# Fitting a minibinder to a DUF1801 protein

The surface covered in this design run stretched from a helix near the target's N-terminus across several strands and their connecting loops. It mixed hydrophobic side chains, including a tryptophan, with positively charged arginines. The target was a DUF1801 domain-containing protein, and its partner was an 86-residue minibinder.

Target sequence: MAVAEKLSVVDIYMDRLQHGRKAEIETLRHLILDAVPGLDEAIKWNAPSFGLGDDRLTMRIHPGDRLQLILHRGAKAGADDFFRFEDPDRIIAWAAPDRGVVTFKDAADLKEKSDVLPEILRRWVACTTR

Starting binder: QNPYVQNEEDLFEQINALEKELKDVLKNDIGSPYAEKYYELRKEQFNLIVKAFSSFSKKAKEVDKRIKEAEKLLIEILKELKKKKQ

Computed backbone of the complex, before any changes:
């Protein structure tokens, strides 16, 4: 099996990344890409970011050992006063109706949240890109 | 409010990280086949920081100084990339 013809910008970023939770960041990256096929990948705010034409999911991994996933609407933020998103598992901390933060305290927390996160991410992208 | 940066502390941490990465590019990455991509990545990061800084009502002299220092590093990287292409 041949190596891909060239590395993506995110691959290049990750290769150089010096972070104590690098393995967890790679795990989360692959979980996101597997959960929502066809997402674009980029680096925004010094972290991996994912979307369809515009960003919707952006990691926050600095400073220190921080690992968070920000659910947002990019340029459409705040455009719909009636926007609501159901979070029955209560893993999202809401800063606004259309901006939420999932925090991963450690590897065990990431593993636990990985059970429900793919379904949440699929709904988020579907709700925010239609 | 900026969806990526919530407060001035976030902005300080972003500029600190950028400065470190720019110095690493100058020291280690000019010879890489991905050198131009590293430059473009950091230039975009710089532009986002400048936009975030302009949105705050409080003007921090230290952040402005750090932004100017980062800009000098971007210019230096570009000069090195042009030499590489000769």
């Amino acid at each position: 099996m041949a190596v891909a013809e060239k590395l993506s910008v995110v691959d290049i970023y990750m290769d150089r990344l010096q972070h104590g939770r690098k393995a967890e960041i790679e795990t989360l990256r692959h979980l996101i890409l597997d959960a929502v096929p066809g997402l674009d990948e980029a680096i925004k705010w010094n972290a991996p970011s994912f979307g369809l034409g515009d960003d919707r999911l952006t990691m926050r991994i600095h400073p220190g050992d921080r690992l968070q996933l920000i659910l947002h609407r990019g340029a459409k933020a705040g455009a719909d006063d009636f926007f609501r998103f159901e979070d029955p598992d209560r893993i999202i901390a809401w800063a606004a109706p259309d901006r939420g933060v999932v925090t991963f305290k450690d590897a065990a927390d990431l593993k636990e949240k990985s059970d429900v996160l793919p379904e949440i991410l699929r709904r988020w992208v579907a709700c925010t890109t239609r | 409010q900026n969806p990526y940066v919530q407060n001035e502390e976030d902005l300080f941490e972003q500029i600190n990280a950028l400065e470190k990465e720019l110095k690493d590019v100058l020291k280690n990455d000019i010879g890489s086949p991905y050198a131009e991509k590293y430059y473009e990545l950091r230039k975009e990061q710089f532009n986002l920081i400048v936009k975030a800084f302009s949105s705050f009502s409080k003007k921090a002299k230290e952040v402005d100084k750090r932004i100017k220092e980062a800009e000098k590093l971007l210019i230096e990287i570009l000069k090195e990339l042009k030499k590489k292409k000769q």

All structures and binding outcomes here were computed, and none was checked by experiment. A script chose the substitutions, building each candidate on the best design so far, called the reference. Residues belong to the binder unless marked as the target's.

## The binder's loops and first helix

The first candidate, P3→V/Y34→L, changed two loop residues. Neither had contacts to assign, because the starting design could not be placed reliably on the target. By the model's reckoning, the candidate was a weaker binder than the reference. It had no reliable placement either, so contacts could not explain the result.

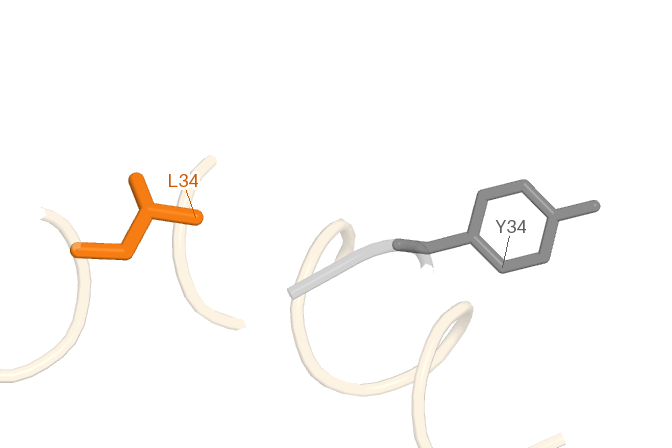
Y34→L with the old binder laid onto the new pose, the old side chain gray and the new one orange; target residues, blue elsewhere, are too distant to appear. Dashes in these pictures mark polar contacts in a single prediction; some don't hold up in repeat predictions, and the text doesn't count them.

E21→F replaced a first-helix glutamate, likewise without assignable contacts, with phenylalanine. Set against the reference, its predicted binding was superior. The binder now took a defined position, with F21 against target R16. An aromatic ring can lie along an arginine side chain, which may have helped seat the helix. This candidate became the reference.

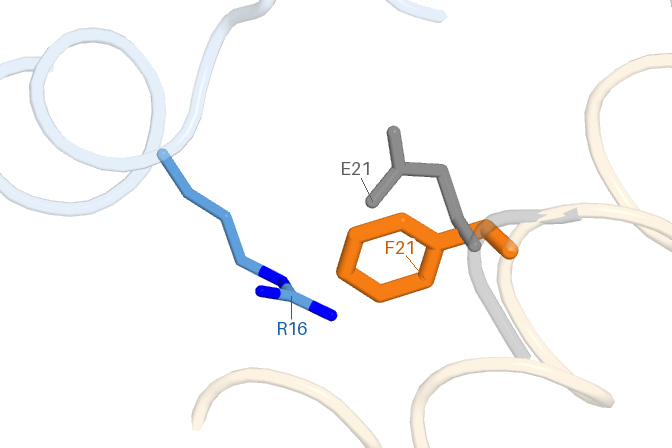
E21→F, shown with target R16.

## Around the target's tryptophan and helix

Y4→E/F21→L removed two aromatic rings: Y4, in the N-terminal loop, had rested against target W45, T58 and R60, and F21 against target R16. The prediction was for a binder much looser than the reference. It no longer docked convincingly. Lost ring packing was a plausible cause, though either substitution could have been responsible.

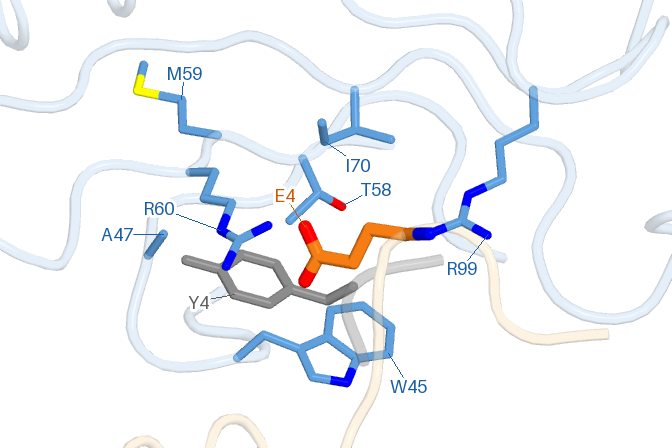
Y4→E among target residues including W45, T58, R60 and I70.

In P3→D/L48→V, the old proline had touched target H72 and made a backbone hydrogen bond to target R99. L48, in the second helix, had lain against target K44 and W45. The model rated this a far weaker binder than the reference and could not settle on its position. Aspartate may have loosened the loop, or the shorter valine may have fallen short of the tryptophan.

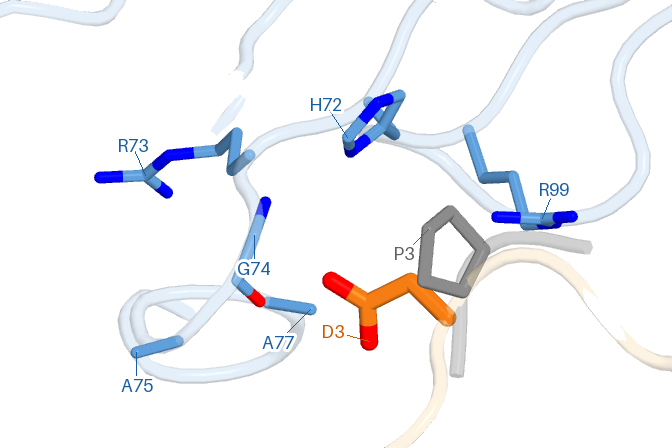
P3→D near target H72, G74 and R99.

D24→L exchanged a first-helix aspartate, salt-bridged to target R16, for leucine. Compared with the reference, its computed binding was inferior, and its placement became uncertain. Leucine has a similar shape but no charge, so the charge pairing probably mattered.

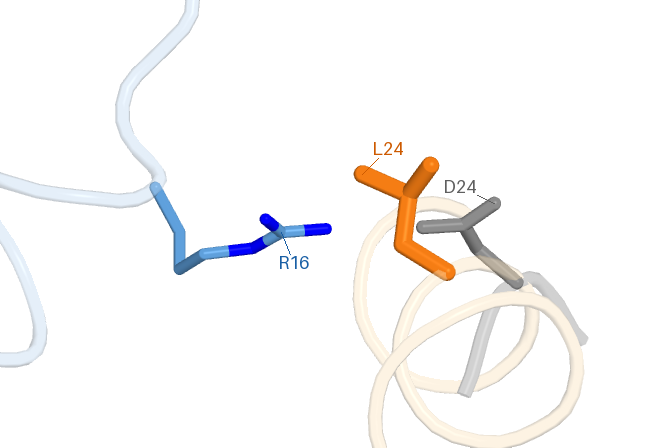
D24→L beside target R16.

Y34→A/L48→P altered a loop tyrosine that had covered target L7 and I12, along with the leucine beside target K44 and W45. The likely result was far looser binding than the reference's. No dependable docking emerged. Alanine offers little surface and proline disrupts helices, so either could have done the damage.

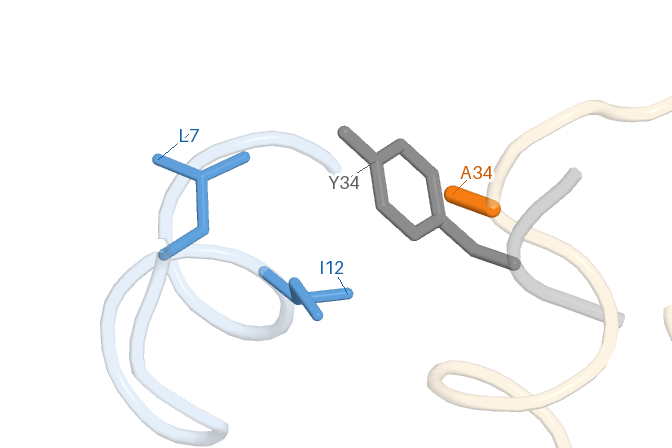
Y34→A with target L7 and I12.

Y38→M put methionine in place of a second-helix tyrosine that had leaned on target I12 and R16. By the model's reckoning, it bound about as well as the reference. M38 kept both contacts, while K37 gained a hydrogen bond to the backbone of target L7 and L41 met target Y13. A long nonpolar side chain apparently could stand in for the ring. The reference kept Y38.

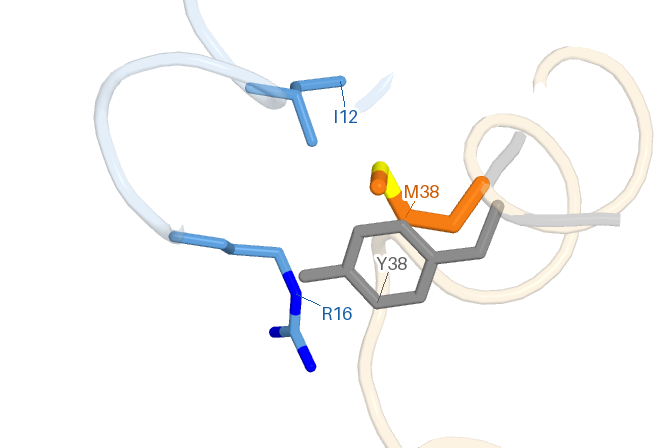
Y38→M with target I12 and R16.

F21→H/E44→P changed the ring next to target R16 and a second-helix glutamate that had only grazed target K44. Set against the reference, its predicted binding was far inferior, with no clear position on the target. E44 had little contact to lose, but proline may have distorted its helix, and the more polar histidine may have packed less well than phenylalanine.

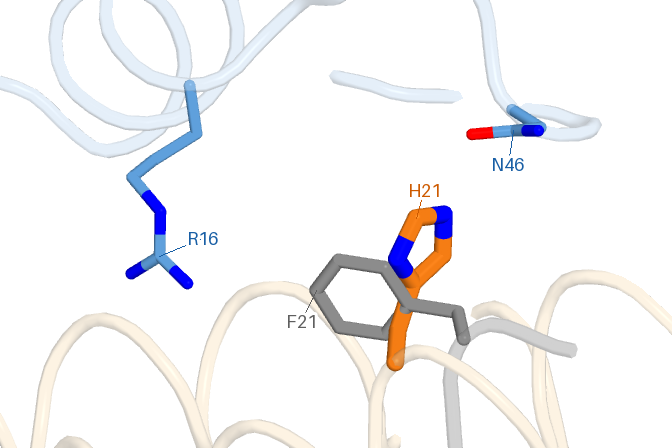
F21→H with target R16 and N46.

S32→G/L48→E replaced a loop serine that had no lasting target contact and the leucine against target K44 and W45. The forecast was a much looser binder than the reference, and the docking was again unresolved. Glutamate might seem a match for lysine, but this spot may instead have needed nonpolar contact with the lysine's stem and the tryptophan. Added flexibility from glycine could also have contributed.

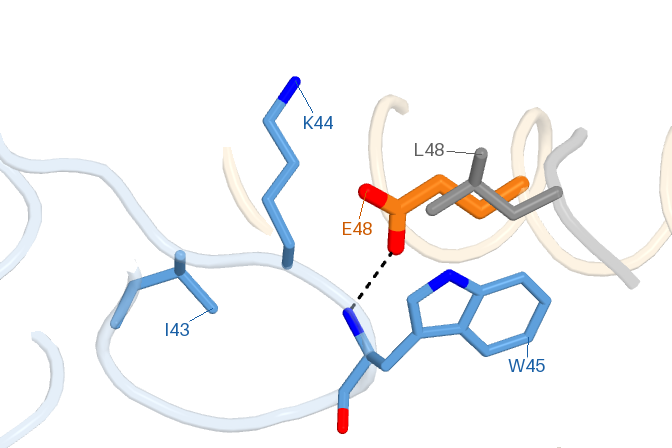
L48→E beside target I43, K44 and W45.

## The binder's second helix

K37→V/Q45→H changed two second-helix residues: K37 had touched target I12, while Q45 had just brushed target N46. The model judged this a far stronger binder than the reference. V37 kept the contact with target I12, and H45 settled against target W45 and N46. Elsewhere, F21 reached target H62 and L41 met target Y13.

Valine plausibly suited its hydrophobic neighbor, and histidine offered the tryptophan a flat ring, but their contributions were not separated. Both joined F21 in the new reference.

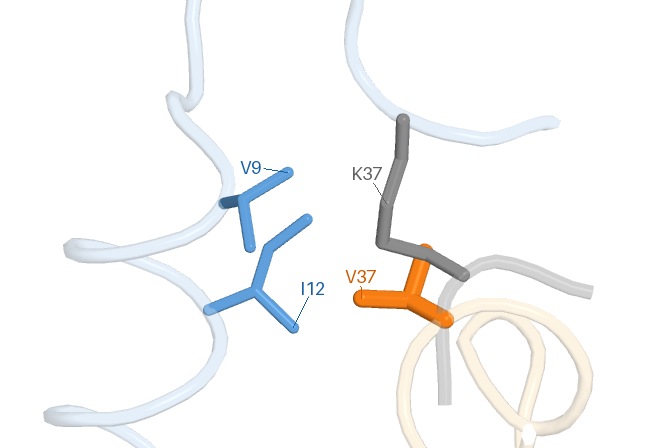
K37→V with target V9 and I12.

Y34→D/Y38→Q replaced two tyrosines. In this reference, Y34 touched target V3, L7 and I12, and Y38 touched target I12 and R16. The candidate's computed binding proved far inferior to the reference's. D34 retained target I12 and formed a salt bridge with target R16, Q38 kept only target R16, and Y4 gained contact with target M59. The new charge pair apparently could not repay the lost hydrophobic coverage.

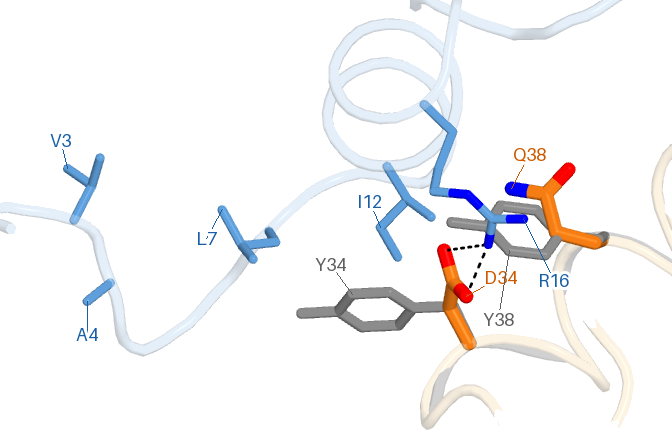
Y34→D/Y38→Q with target V3, L7, I12 and R16.

## Along the target's arginines

Y4→N/L48→V shortened two side chains. Y4 had nestled among target W45, T58, R60 and I70, hydrogen bonding to the backbone of target M59 and, through its own backbone, to target R99. L48 had still lain against target K44 and W45. The predicted outcome was far looser binding than the reference's, without a trustworthy placement. The smaller residues probably left space unfilled around the tryptophan.

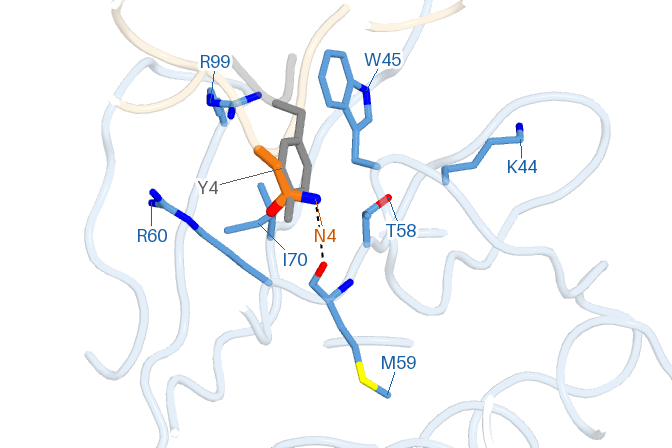
Y4→N among target W45, T58, M59, R60, I70 and R99.

D29→Y/G31→V changed the other first-helix aspartate salt-bridged to target R16, plus a loop glycine with no persistent target contact. By the model's reckoning, this was a much weaker binder than the reference. Y29 lay against target R16 without pairing charges, and V31 found no steady partner. The lost salt bridge, strain in the loop, or both could account for the drop.

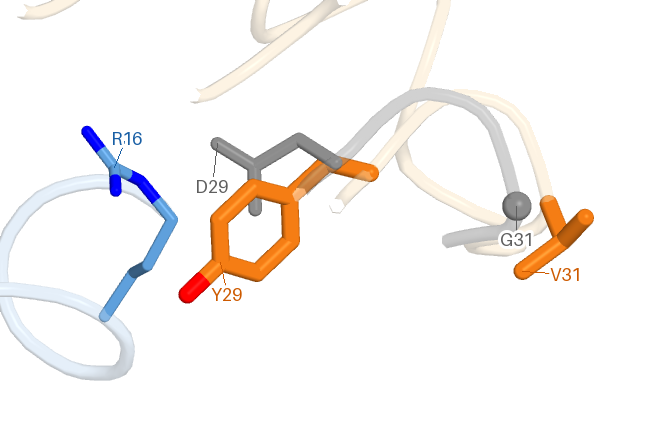
D29→Y/G31→V with target R16.

Q6→N/D24→A trimmed a loop glutamine that had rested on target R99 and an aspartate paired with target R16. Next to the reference, its modelled binding was far inferior. Both new residues only skimmed those arginines, suggesting that they lacked the reach and, for alanine, the charge. New contacts from Q1 to target A77 and from N2 to target W45 evidently did not compensate.

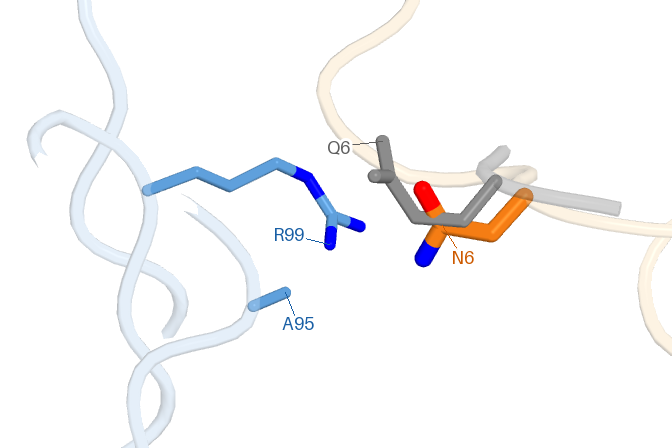
Q6→N with target A95 and R99.

D10→E/A17→T enlarged two first-helix residues. D10 had formed a salt bridge with target R60, while A17 had made no consistent contact. The prediction was for a binder tighter than the reference. E10 kept the salt bridge, T17 touched target H62, and Y4 gained a hydrogen bond to target R60, although F21 lost a contact with target N46. Threonine may have filled a gap, and the longer acid may have positioned the arginine better. The pair was carried forward.

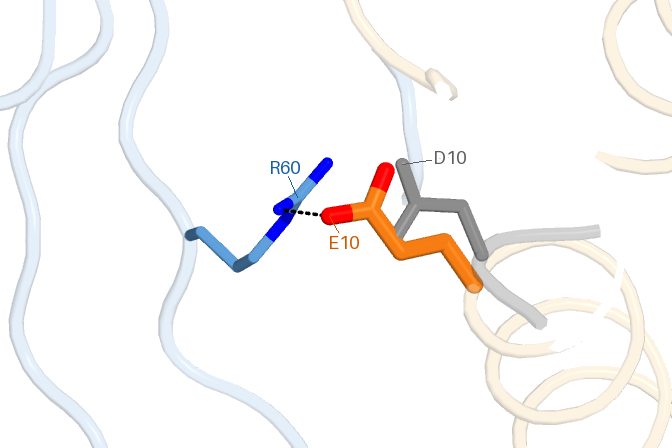
D10→E beside target R60.

D29→S put serine in place of an aspartate salt-bridged to target R16. Set against the updated reference, its predicted binding was inferior. S29 hydrogen bonded to target R16, and F21 regained target N46. A neutral hydrogen bond seemed a poor replacement for a charge pair, consistent with the earlier tyrosine at this position. D29 stayed.

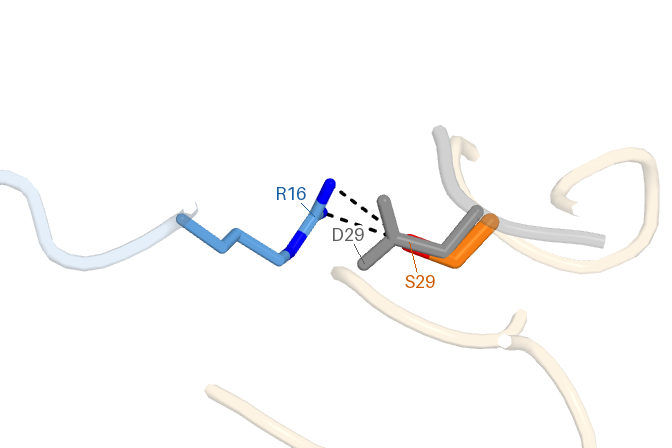
D29→S beside target R16.

## The whole interface

The best design carried D10→E/A17→T/E21→F/K37→V/Q45→H. It had a confidently modelled interface and was predicted to bind far better than the start.

Final binder: QNPYVQNEEELFEQINTLEKFLKDVLKNDIGSPYAEVYYELRKEHFNLIVKAFSSFSKKAKEVDKRIKEAEKLLIEILKELKKKKQ

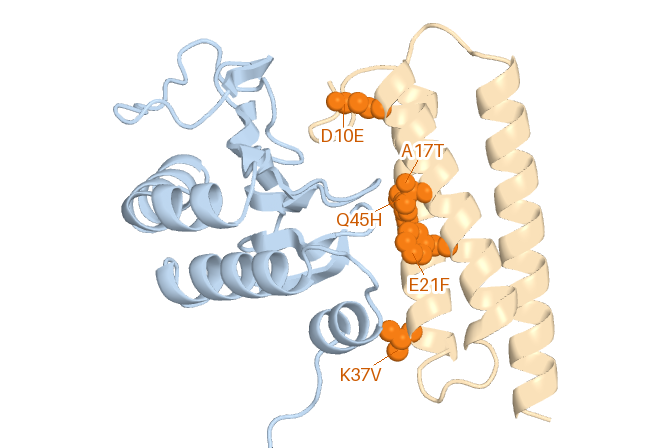
The final complex, with the target pale blue, the binder pale orange and side chains that differ from the start as orange spheres.

The predictions favored acids facing the target's arginines: D24 and D29 at target R16, each supported by a single substitution, and E10 at target R60. They also favored phenylalanine at position 21, which ended up against target H62 alongside T17. Over target I12, the preference was for nonpolar surface from Y34, V37 and either tyrosine or methionine at position 38.

Around target W45, the favored residues were tyrosine at 4, histidine at 45 and leucine at 48, with P3 and Q6 holding the N-terminal loop against target R99. Apart from positions 21, 24, 29 and 38, these preferences came from paired substitutions and were less certain individually. The predictions argued against neutralizing the acids at target R16, shrinking or charging the large hydrophobic contacts, and putting proline in the second helix.